Antibody Fv substitutions against a bacterial response regulatory domain

The target is a bacterial response regulatory domain-containing protein.

Target sequence (residues cited without a prefix): MSNIVLLEIEEDIRLAAQIVAKNRGIVLKVYADYADYKNHTAEDDKVCSSDESESRQHNFHYIKKPYTAHQLLELISTLG

Starting Fv (heavy chain H: and light chain L:, each numbered sequentially): VH: QVQLVQSGGEVKKPGASVKVSCKASGYTSSMRNMSWVRQAPGQGLEWMGWILNVLDFTKYAQKVQGRVSMTIDTHTSTANMELRSLRSDDTAVYYCAKPVLDPESTSGNISLDVWGQGTTVTVSS VL: DVVMTQSPLSLPVTLGQPASISCRSSQSLLDSDGNNYLSWFQQRPGQSPRRLIYKVSNRASGVPDRFSGSGSGTDFTLKISRVEAEDVGVYYCMQYTQLPLTFGGGTKVEIK

Predicted starting complex, target first:
């Protein structure tokens, strides 16, 4: 089973994203950046990053800041 | 360290409104998320909701849905909770509490760390 | 919602003796990552609640080592190895495995 992963450097955004996901019953894994994520990778992970260069470097999906809970949930639905 | 200082206690009549403020100080440059928790006399703690200003998201507990508004003014690092159409069973101590991720955690399970000192709201005729 | 039940409601203790507080959840607090998510808070008279323990057994920064947490699944315990006068107050458990966050009813610790 694939995980949905968000890479987001701002701690308060990571925290809010988890609350939003849990409110919808969605399992969302969050990490600050690729350096944190690289030791927790799993096969078929669906990864999104709010950092454009990180997204390009690792071929991750990109979500541009600022984004809302609605926009985050829409992206998550397209990844799953 | 971060401190949360709440507004003073209030006595209200049924049907009135109350606004409790919660101001952050210390190392925080701005405050973008907050939770509110209340405790009626002789009762346990009850979660009232989240204001996740950073993602433009609010969620209120069912018991207070429709009567509560939560806002954050990031300029002043002040969170506000307003409860309208007060009833006697709204008599409680109201706390603001900062949601946090556990240290070293990437799991996203969210706890509460820093709490305000509490604001006593008494609703009586 | 996950119901949290604490016991005892009131815990009179002798200074220097151990104290033990129980917290039980209506559902397992074990998450898919193999961890249980339960915190303990202390509220001294006239003060703000203070987080003591997170993720069952990890002491928060600045919390004395006489406080320890244990448990798994639905049964959790906070222990104070040697109660000091400053430990008077009300202790709450809180689960954060599932939303909404839910708390125990509190245990009042007092010196006898």
């Amino acid at each position: 089973m694939s995980n949905i992963v968000l890479l987001e450097i701002e701690e308060d955004i990571r925290l809010a994203a988890q609350i939003v996901a849990k409110n919808r019953g969605i399992v969302l894994k969050v990490y600050a950046d690729y350096a944190d994520y690289k030791n927790h990778t799993a096969e078929d992970d669906k990864v999104c990053s709010s950092d454009e260069s990180e997204s390009r470097q690792h071929n991750f999906h990109y979500i541009k800041k600022p984004y809302t809970a609605h926009q985050l949930l829409e992206l998550i639905s397209t990844l799953g | 360290q971060v401190q949360l200082v709440q507004s003073g206690g209030e006595v209200k009549k049924p049907g009135a409104s109350v606004k409790v403020s919660c101001k952050a100080s210390g190392y925080t440059s701005s405050m973008r998320n907050m939770s509110w928790v209340r405790q009626a006399p002789g009762q346990g703690l009850e979660w009232m909701g989240w204001i996740l200003n950073v993602l433009d998201f609010t969620k209120y507990a069912q018991k207070v849905q429709g009567r509560v508004s939560m806002t954050i003014d990031t300029h002043t690092s002040t969170a506000n909770m307003e409860l309208r159409s007060l009833r006697s069973d709204d008599t409680a101590v109201y706390y603001c509490a900062k949601p946090v991720l556990d240290p070293e955690s990437t799991s996203g399970n969210i706890s509460l760390d820093v709490w305000g000192q509490g604001t006593t709201v008494t609703v009586s005729s | 919602d996950v119901v949290m039940t604490q016991s005892p409601l009131s815990l009179p203790v002798t200074l220097g003796q151990p104290a033990s507080i129980s917290c039980r959840s209506s559902q397992s607090l074990l998450d898919s990552d193999g961890n249980n998510y339960l915190s303990w808070f202390q509220q001294r008279p006239g003060q703000s609640p203070r987080r003591l323990i997170y993720k069952v057994s990890n002491r928060a920064s600045g919390v004395p080592d006489r406080f320890s947490g244990s448990g798994s699944g639905t049964d959790f315990t906070l222990k104070i190895s040697r109660v000091e006068a400053e430990d008077v107050g009300v202790y709450y458990c809180m689960q954060y495995t599932q939303l909404p966050l839910t708390f125990g009813g509190g245990t009042k610790v007092e010196i006898k």

All structures and binding outcomes here are computational estimates, and none has been measured.

1. Engineered into the starting design, H:L55H and H:L101E greatly loosen predicted binding. H:His55 keeps most of the leucine's contacts around target Ala16, Tyr67 and Ala69, but puts a polar ring in a largely nonpolar patch. H:Glu101 only grazes Leu15, against which the leucine rests. Either loss of hydrophobic character could be responsible, and the starting design remains the current lead.

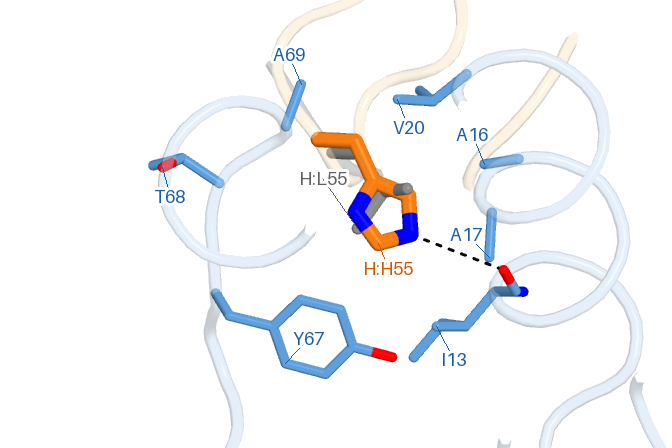
H:L55H near target Ile13, Ala16, Tyr67 and Ala69, with the old side chain gray, the new one orange and target residues blue. Each close-up shows one of several predicted models, with close polar atoms joined by dashes; the discussion ignores those that don't recur across predictions.

2. Modelled binding under H:D56S and H:P99D is severely impaired. H:Ser56 gives up only a faint contact with Thr68, while H:Asp99 loses the proline's packing against Leu15. The pose shifts, and H:Arg32 loses its salt bridge to Glu10. A carboxylate probably suits the Leu15 surface poorly, though the two substitutions are not separated.

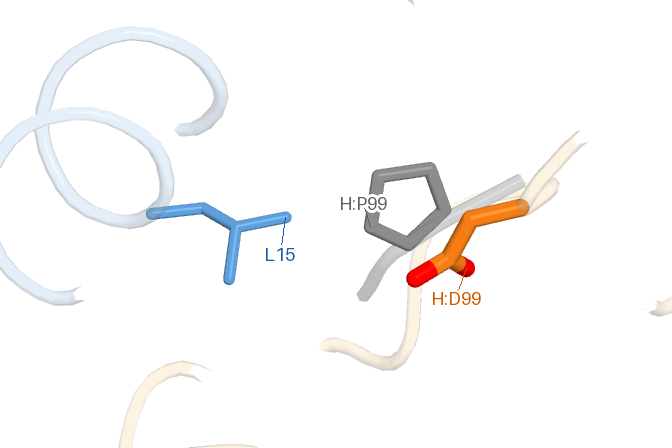
H:P99D beside target Leu15.

3. With H:P99S and H:L101K, the mutant's predicted affinity is far lower than the current lead's. Both positions let go of Leu15, and H:Lys101 merely brushes Glu11 without forming a salt bridge. This face of the target helix seems to need nonpolar cover.

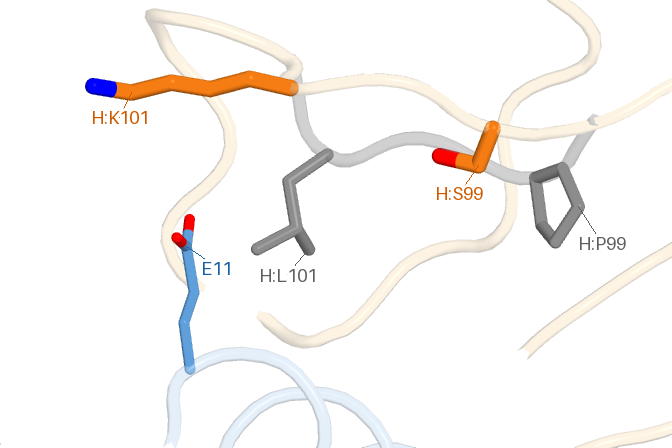
H:L101K and H:P99S near target Glu11, with the old binder laid onto the new pose.

4. Introduced into the current lead, H:R32A and H:P99A loosen computed binding. H:Ala32 still touches Asp12 but cannot replace the arginine's salt bridges to Glu10 and Asp12, and H:Ala99 scarcely reaches Leu15. Lost charge pairing and lost packing may both contribute.

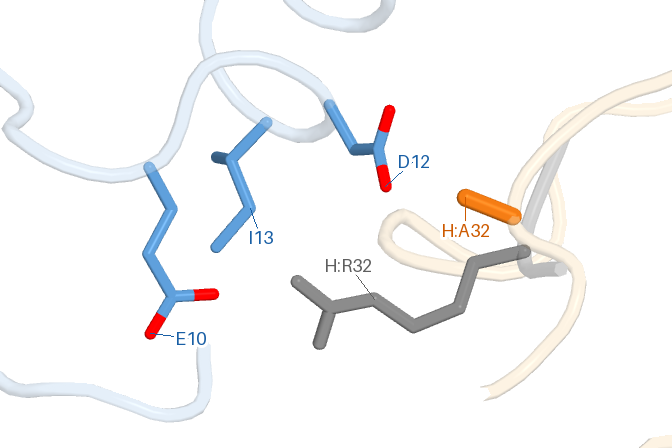
H:R32A with target Glu10, Asp12 and Ile13.

5. Predicted binding under H:L101Y and H:S105A is improved, and this mutant becomes the current lead. Where H:Leu101 meets only Leu15, the tyrosine also lies against Glu11, Arg14, Gln18 and Val30. A broad ring with a polar tip plausibly suits a leucine surrounded by polar residues. H:Ala105 gains just a glancing contact with Gln18, so the tyrosine is the likelier cause, although it is not tested alone.

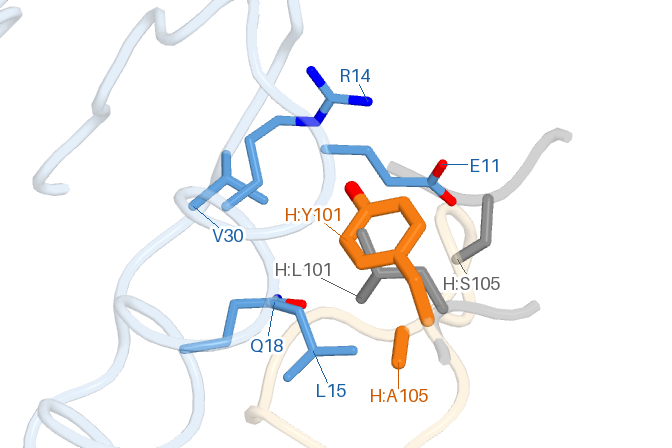
H:L101Y and H:S105A with target Glu11, Arg14, Leu15, Gln18 and Val30.

6. The mutant carrying H:L55V and H:G108R has a much lower expected affinity than the current lead. It cannot be placed reliably on the target, so contacts offer no explanation. In the lead, H:Leu55 sits between the target helix and the Tyr67 loop, and H:Gly108 lies close to Gln18 and Lys22. Valine may underfill the first site, or arginine may crowd the second and repel the lysine.

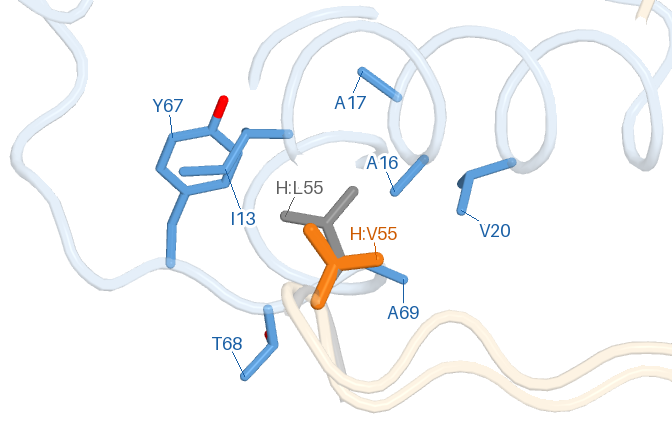
H:L55V with target Ala16, Ala17, Tyr67 and Ala69.

7. Built into the current lead, H:V54L and H:L55I sharply loosen predicted binding. H:Leu54 contacts Ile13 as the valine does. H:Ile55 retains the backbone hydrogen bond with Ala69 but trades Ala17 for Val20, and the H:Arg32 salt bridge to Asp12 disappears. These modest changes explain so large a drop only in part, but suggest that side-chain shape matters in CDR-H2.

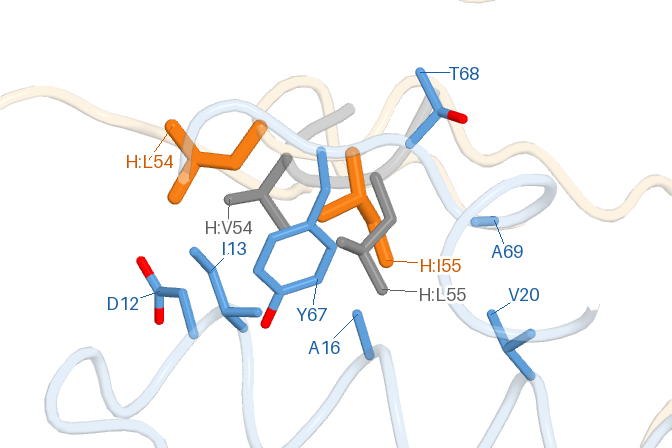
H:L55I and H:V54L near target Ile13, Ala16, Val20 and Ala69.

8. Computed binding under H:Y101L and H:S107N is impaired. H:Asn107 keeps the serine's backbone hydrogen bond to Lys22, whereas the restored H:Leu101 touches Leu15 alone. Since H:Ala105 is still present, the result supports the tyrosine as the source of the earlier gain.

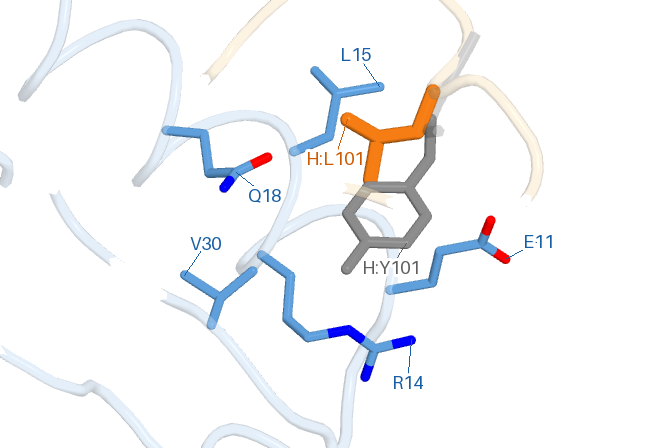
H:Y101L with target Glu11, Arg14, Leu15, Gln18 and Val30.

9. With H:R32E and H:P99F, predicted affinity falls far below the current lead's. No dependable bound structure emerges, so any reason is tentative. H:Glu32 would face acidic Glu10 and Asp12, replacing attraction with repulsion, and phenylalanine may be too large for the proline's place beside Leu15.

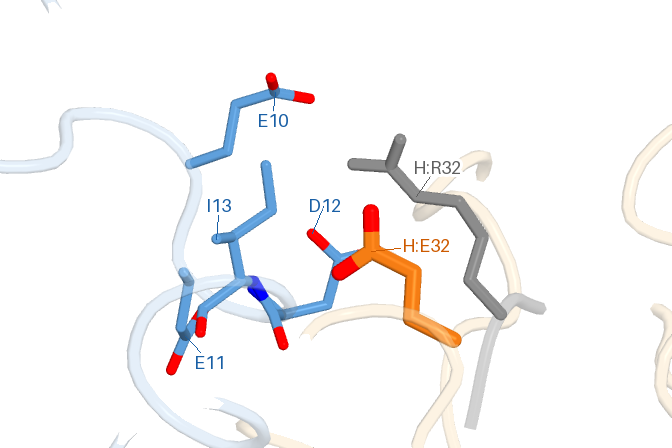
H:R32E near target Glu10 and Asp12, with the mutant laid onto the earlier design's pose.

10. Placed in the current lead, H:L52P and H:V100F loosen modelled binding. H:Pro52 holds on to Ala16 but loses Ile19, and may also strain CDR-H2. H:Phe100 makes no lasting target contact despite its size, and neighbouring H:Pro99 no longer rests against Leu15.

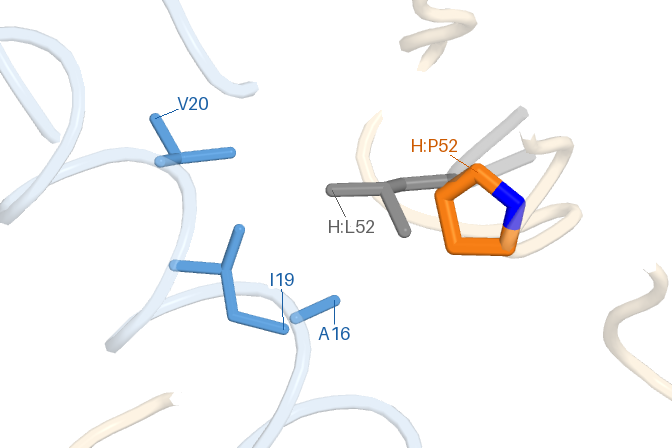
H:L52P with target Ala16, Ile19 and Val20.

11. Binding under H:N33F and H:Y101A is predicted to be severely impaired. H:Phe33 adds packing against Asp12, Leu15 and Ile19, but the adjacent H:Arg32 loses its salt bridge to Asp12. H:Ala101 only skims Leu15 and Gln18. The new ring apparently cannot make up for the missing tyrosine, and may itself disturb CDR-H1.

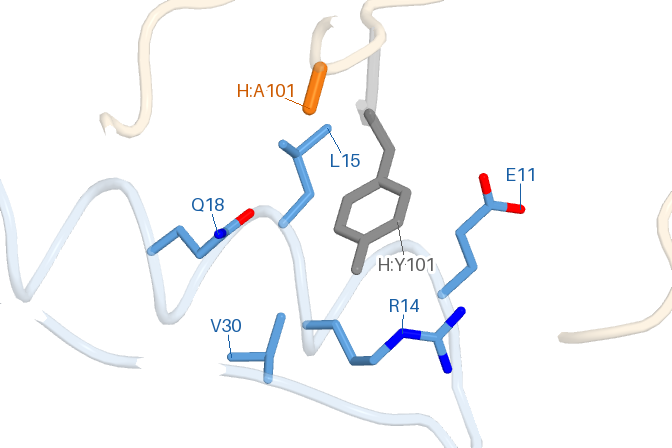
H:Y101A with target Glu11, Arg14, Leu15, Gln18 and Val30.

12. The mutant with H:Y101W and L:D31G has a lower computed affinity than the current lead. Tryptophan keeps only the Leu15 contact, suggesting that aromatic bulk alone does not reproduce the tyrosine's fit. L:Gly31 also forfeits the aspartate's salt bridge to Lys22, so either substitution could account for the loss.

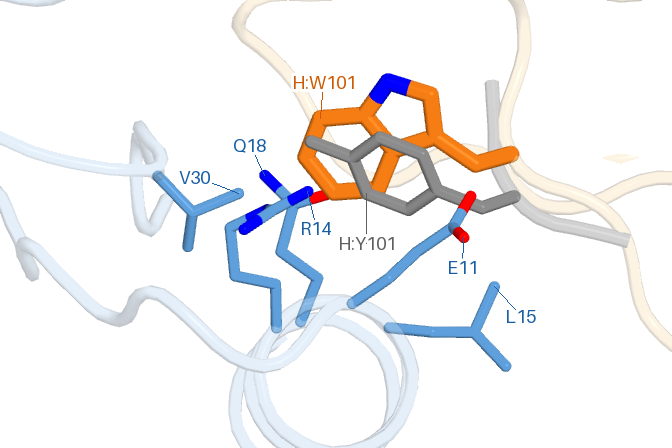
H:Y101W with target Glu11, Arg14, Leu15, Gln18 and Val30.

13. Engineered into the current lead, H:V100L and L:L99E tighten predicted binding, and both are carried forward. H:Leu100 stays at the margin of Leu15, like the valine. L:Glu99 exchanges the leucine's packing against Lys22 and Asn23 for a hydrogen bond to Asn23. Hydrogen bonds also appear from H:Lys59 to Asn23 and from H:Asn109 to Lys22. This polar end of the helix seems to prefer polar partners, though neither substitution is isolated.

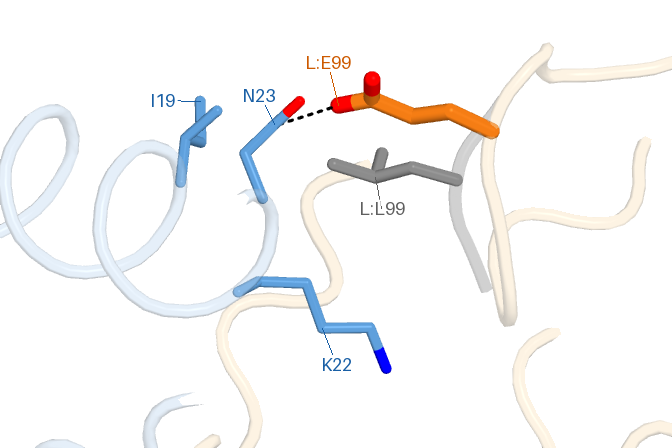
L:L99E with target Ile19, Lys22 and Asn23.

14. Modelled binding under H:L52I and H:G108Y is greatly impaired. H:Ile52 still meets Ala16 and Ile19, and H:Tyr108 presses against Gln18 and Lys22, which the glycine hardly reaches. Elsewhere, Asp12 loses both its salt bridge with H:Arg32 and the hydrogen bond from H:Asn33 to its backbone. The added bulk or altered branching may unseat these interactions.

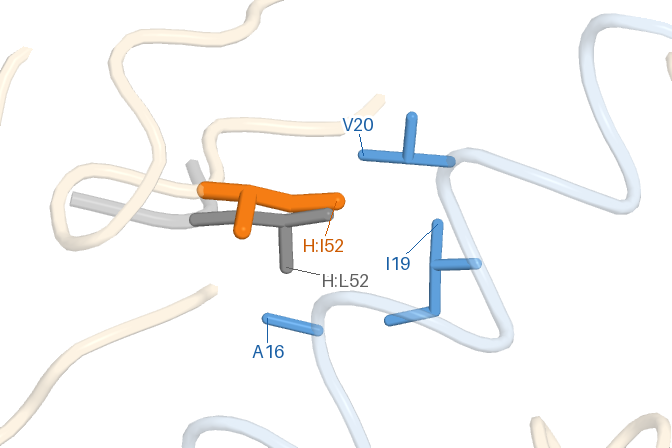
H:L52I with target Ala16, Ile19 and Val20.

15. With H:T106I and L:T97S, predicted affinity is about the same as that of the current lead, which is retained. H:Ile106 swaps a faint contact with Gln18 for packing against Lys29, to no evident benefit. L:Ser97 preserves the backbone hydrogen bond to Lys22, which should not need the threonine's methyl group.

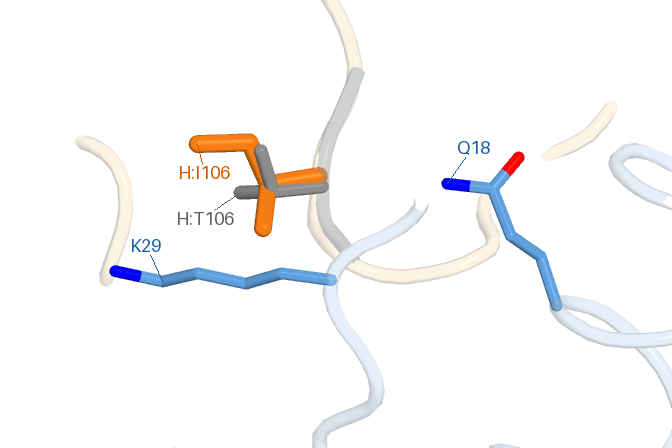
H:T106I with target Gln18 and Lys29.

The best design overall is mutant 13, which carries H:V100L, H:L101Y, H:S105A and L:L99E. It is predicted to bind better than the starting Fv, and its interface is modelled with confidence.

Final sequence: VH: QVQLVQSGGEVKKPGASVKVSCKASGYTSSMRNMSWVRQAPGQGLEWMGWILNVLDFTKYAQKVQGRVSMTIDTHTSTANMELRSLRSDDTAVYYCAKPLYDPEATSGNISLDVWGQGTTVTVSS VL: DVVMTQSPLSLPVTLGQPASISCRSSQSLLDSDGNNYLSWFQQRPGQSPRRLIYKVSNRASGVPDRFSGSGSGTDFTLKISRVEAEDVGVYYCMQYTQEPLTFGGGTKVEIK

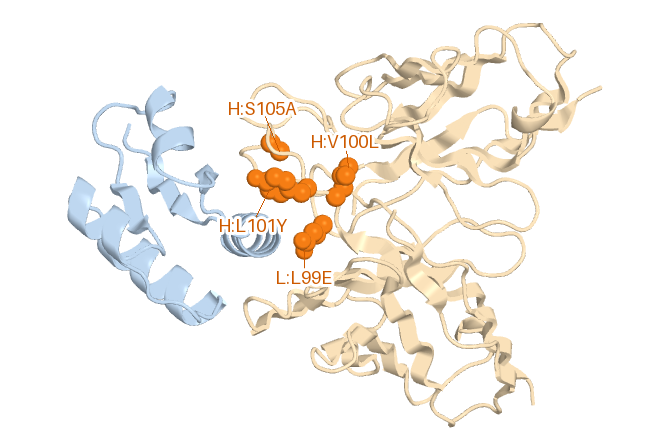
The final complex, with the target pale blue, the binder pale orange and side chains that differ from the start as orange spheres.

The predictions favor a binder that follows the changing chemistry of the target from Glu10 to Asn23, although paired substitutions make each positional preference an inference. At the acidic end, they favor positively charged H:Arg32 against Glu10 and Asp12, with H:Asn33 bonding to the Asp12 backbone. The nonpolar middle is covered by H:Trp50, H:Leu52, H:Val54, H:Phe57, H:Pro99 and H:Ile110, while H:Leu55 spans from the helix to Tyr67, Thr68 and Ala69. Tyrosine fares best at H:101, where in the final model it lies against Glu11 and Leu15 and hydrogen bonds to Arg14. Around Lys22 and Asn23, the favored partners are acidic or hydrogen bonding: L:Asp31, L:Glu99, H:Lys59 and H:Asn109.

The same predictions argue against removing or reversing the H:Arg32 charge, replacing H:Pro99, offering Leu15 small or charged side chains, and putting bulk at H:Gly108. Even conservative replacements of H:Leu52 and H:Leu55 appear only in mutants predicted to bind much more weakly.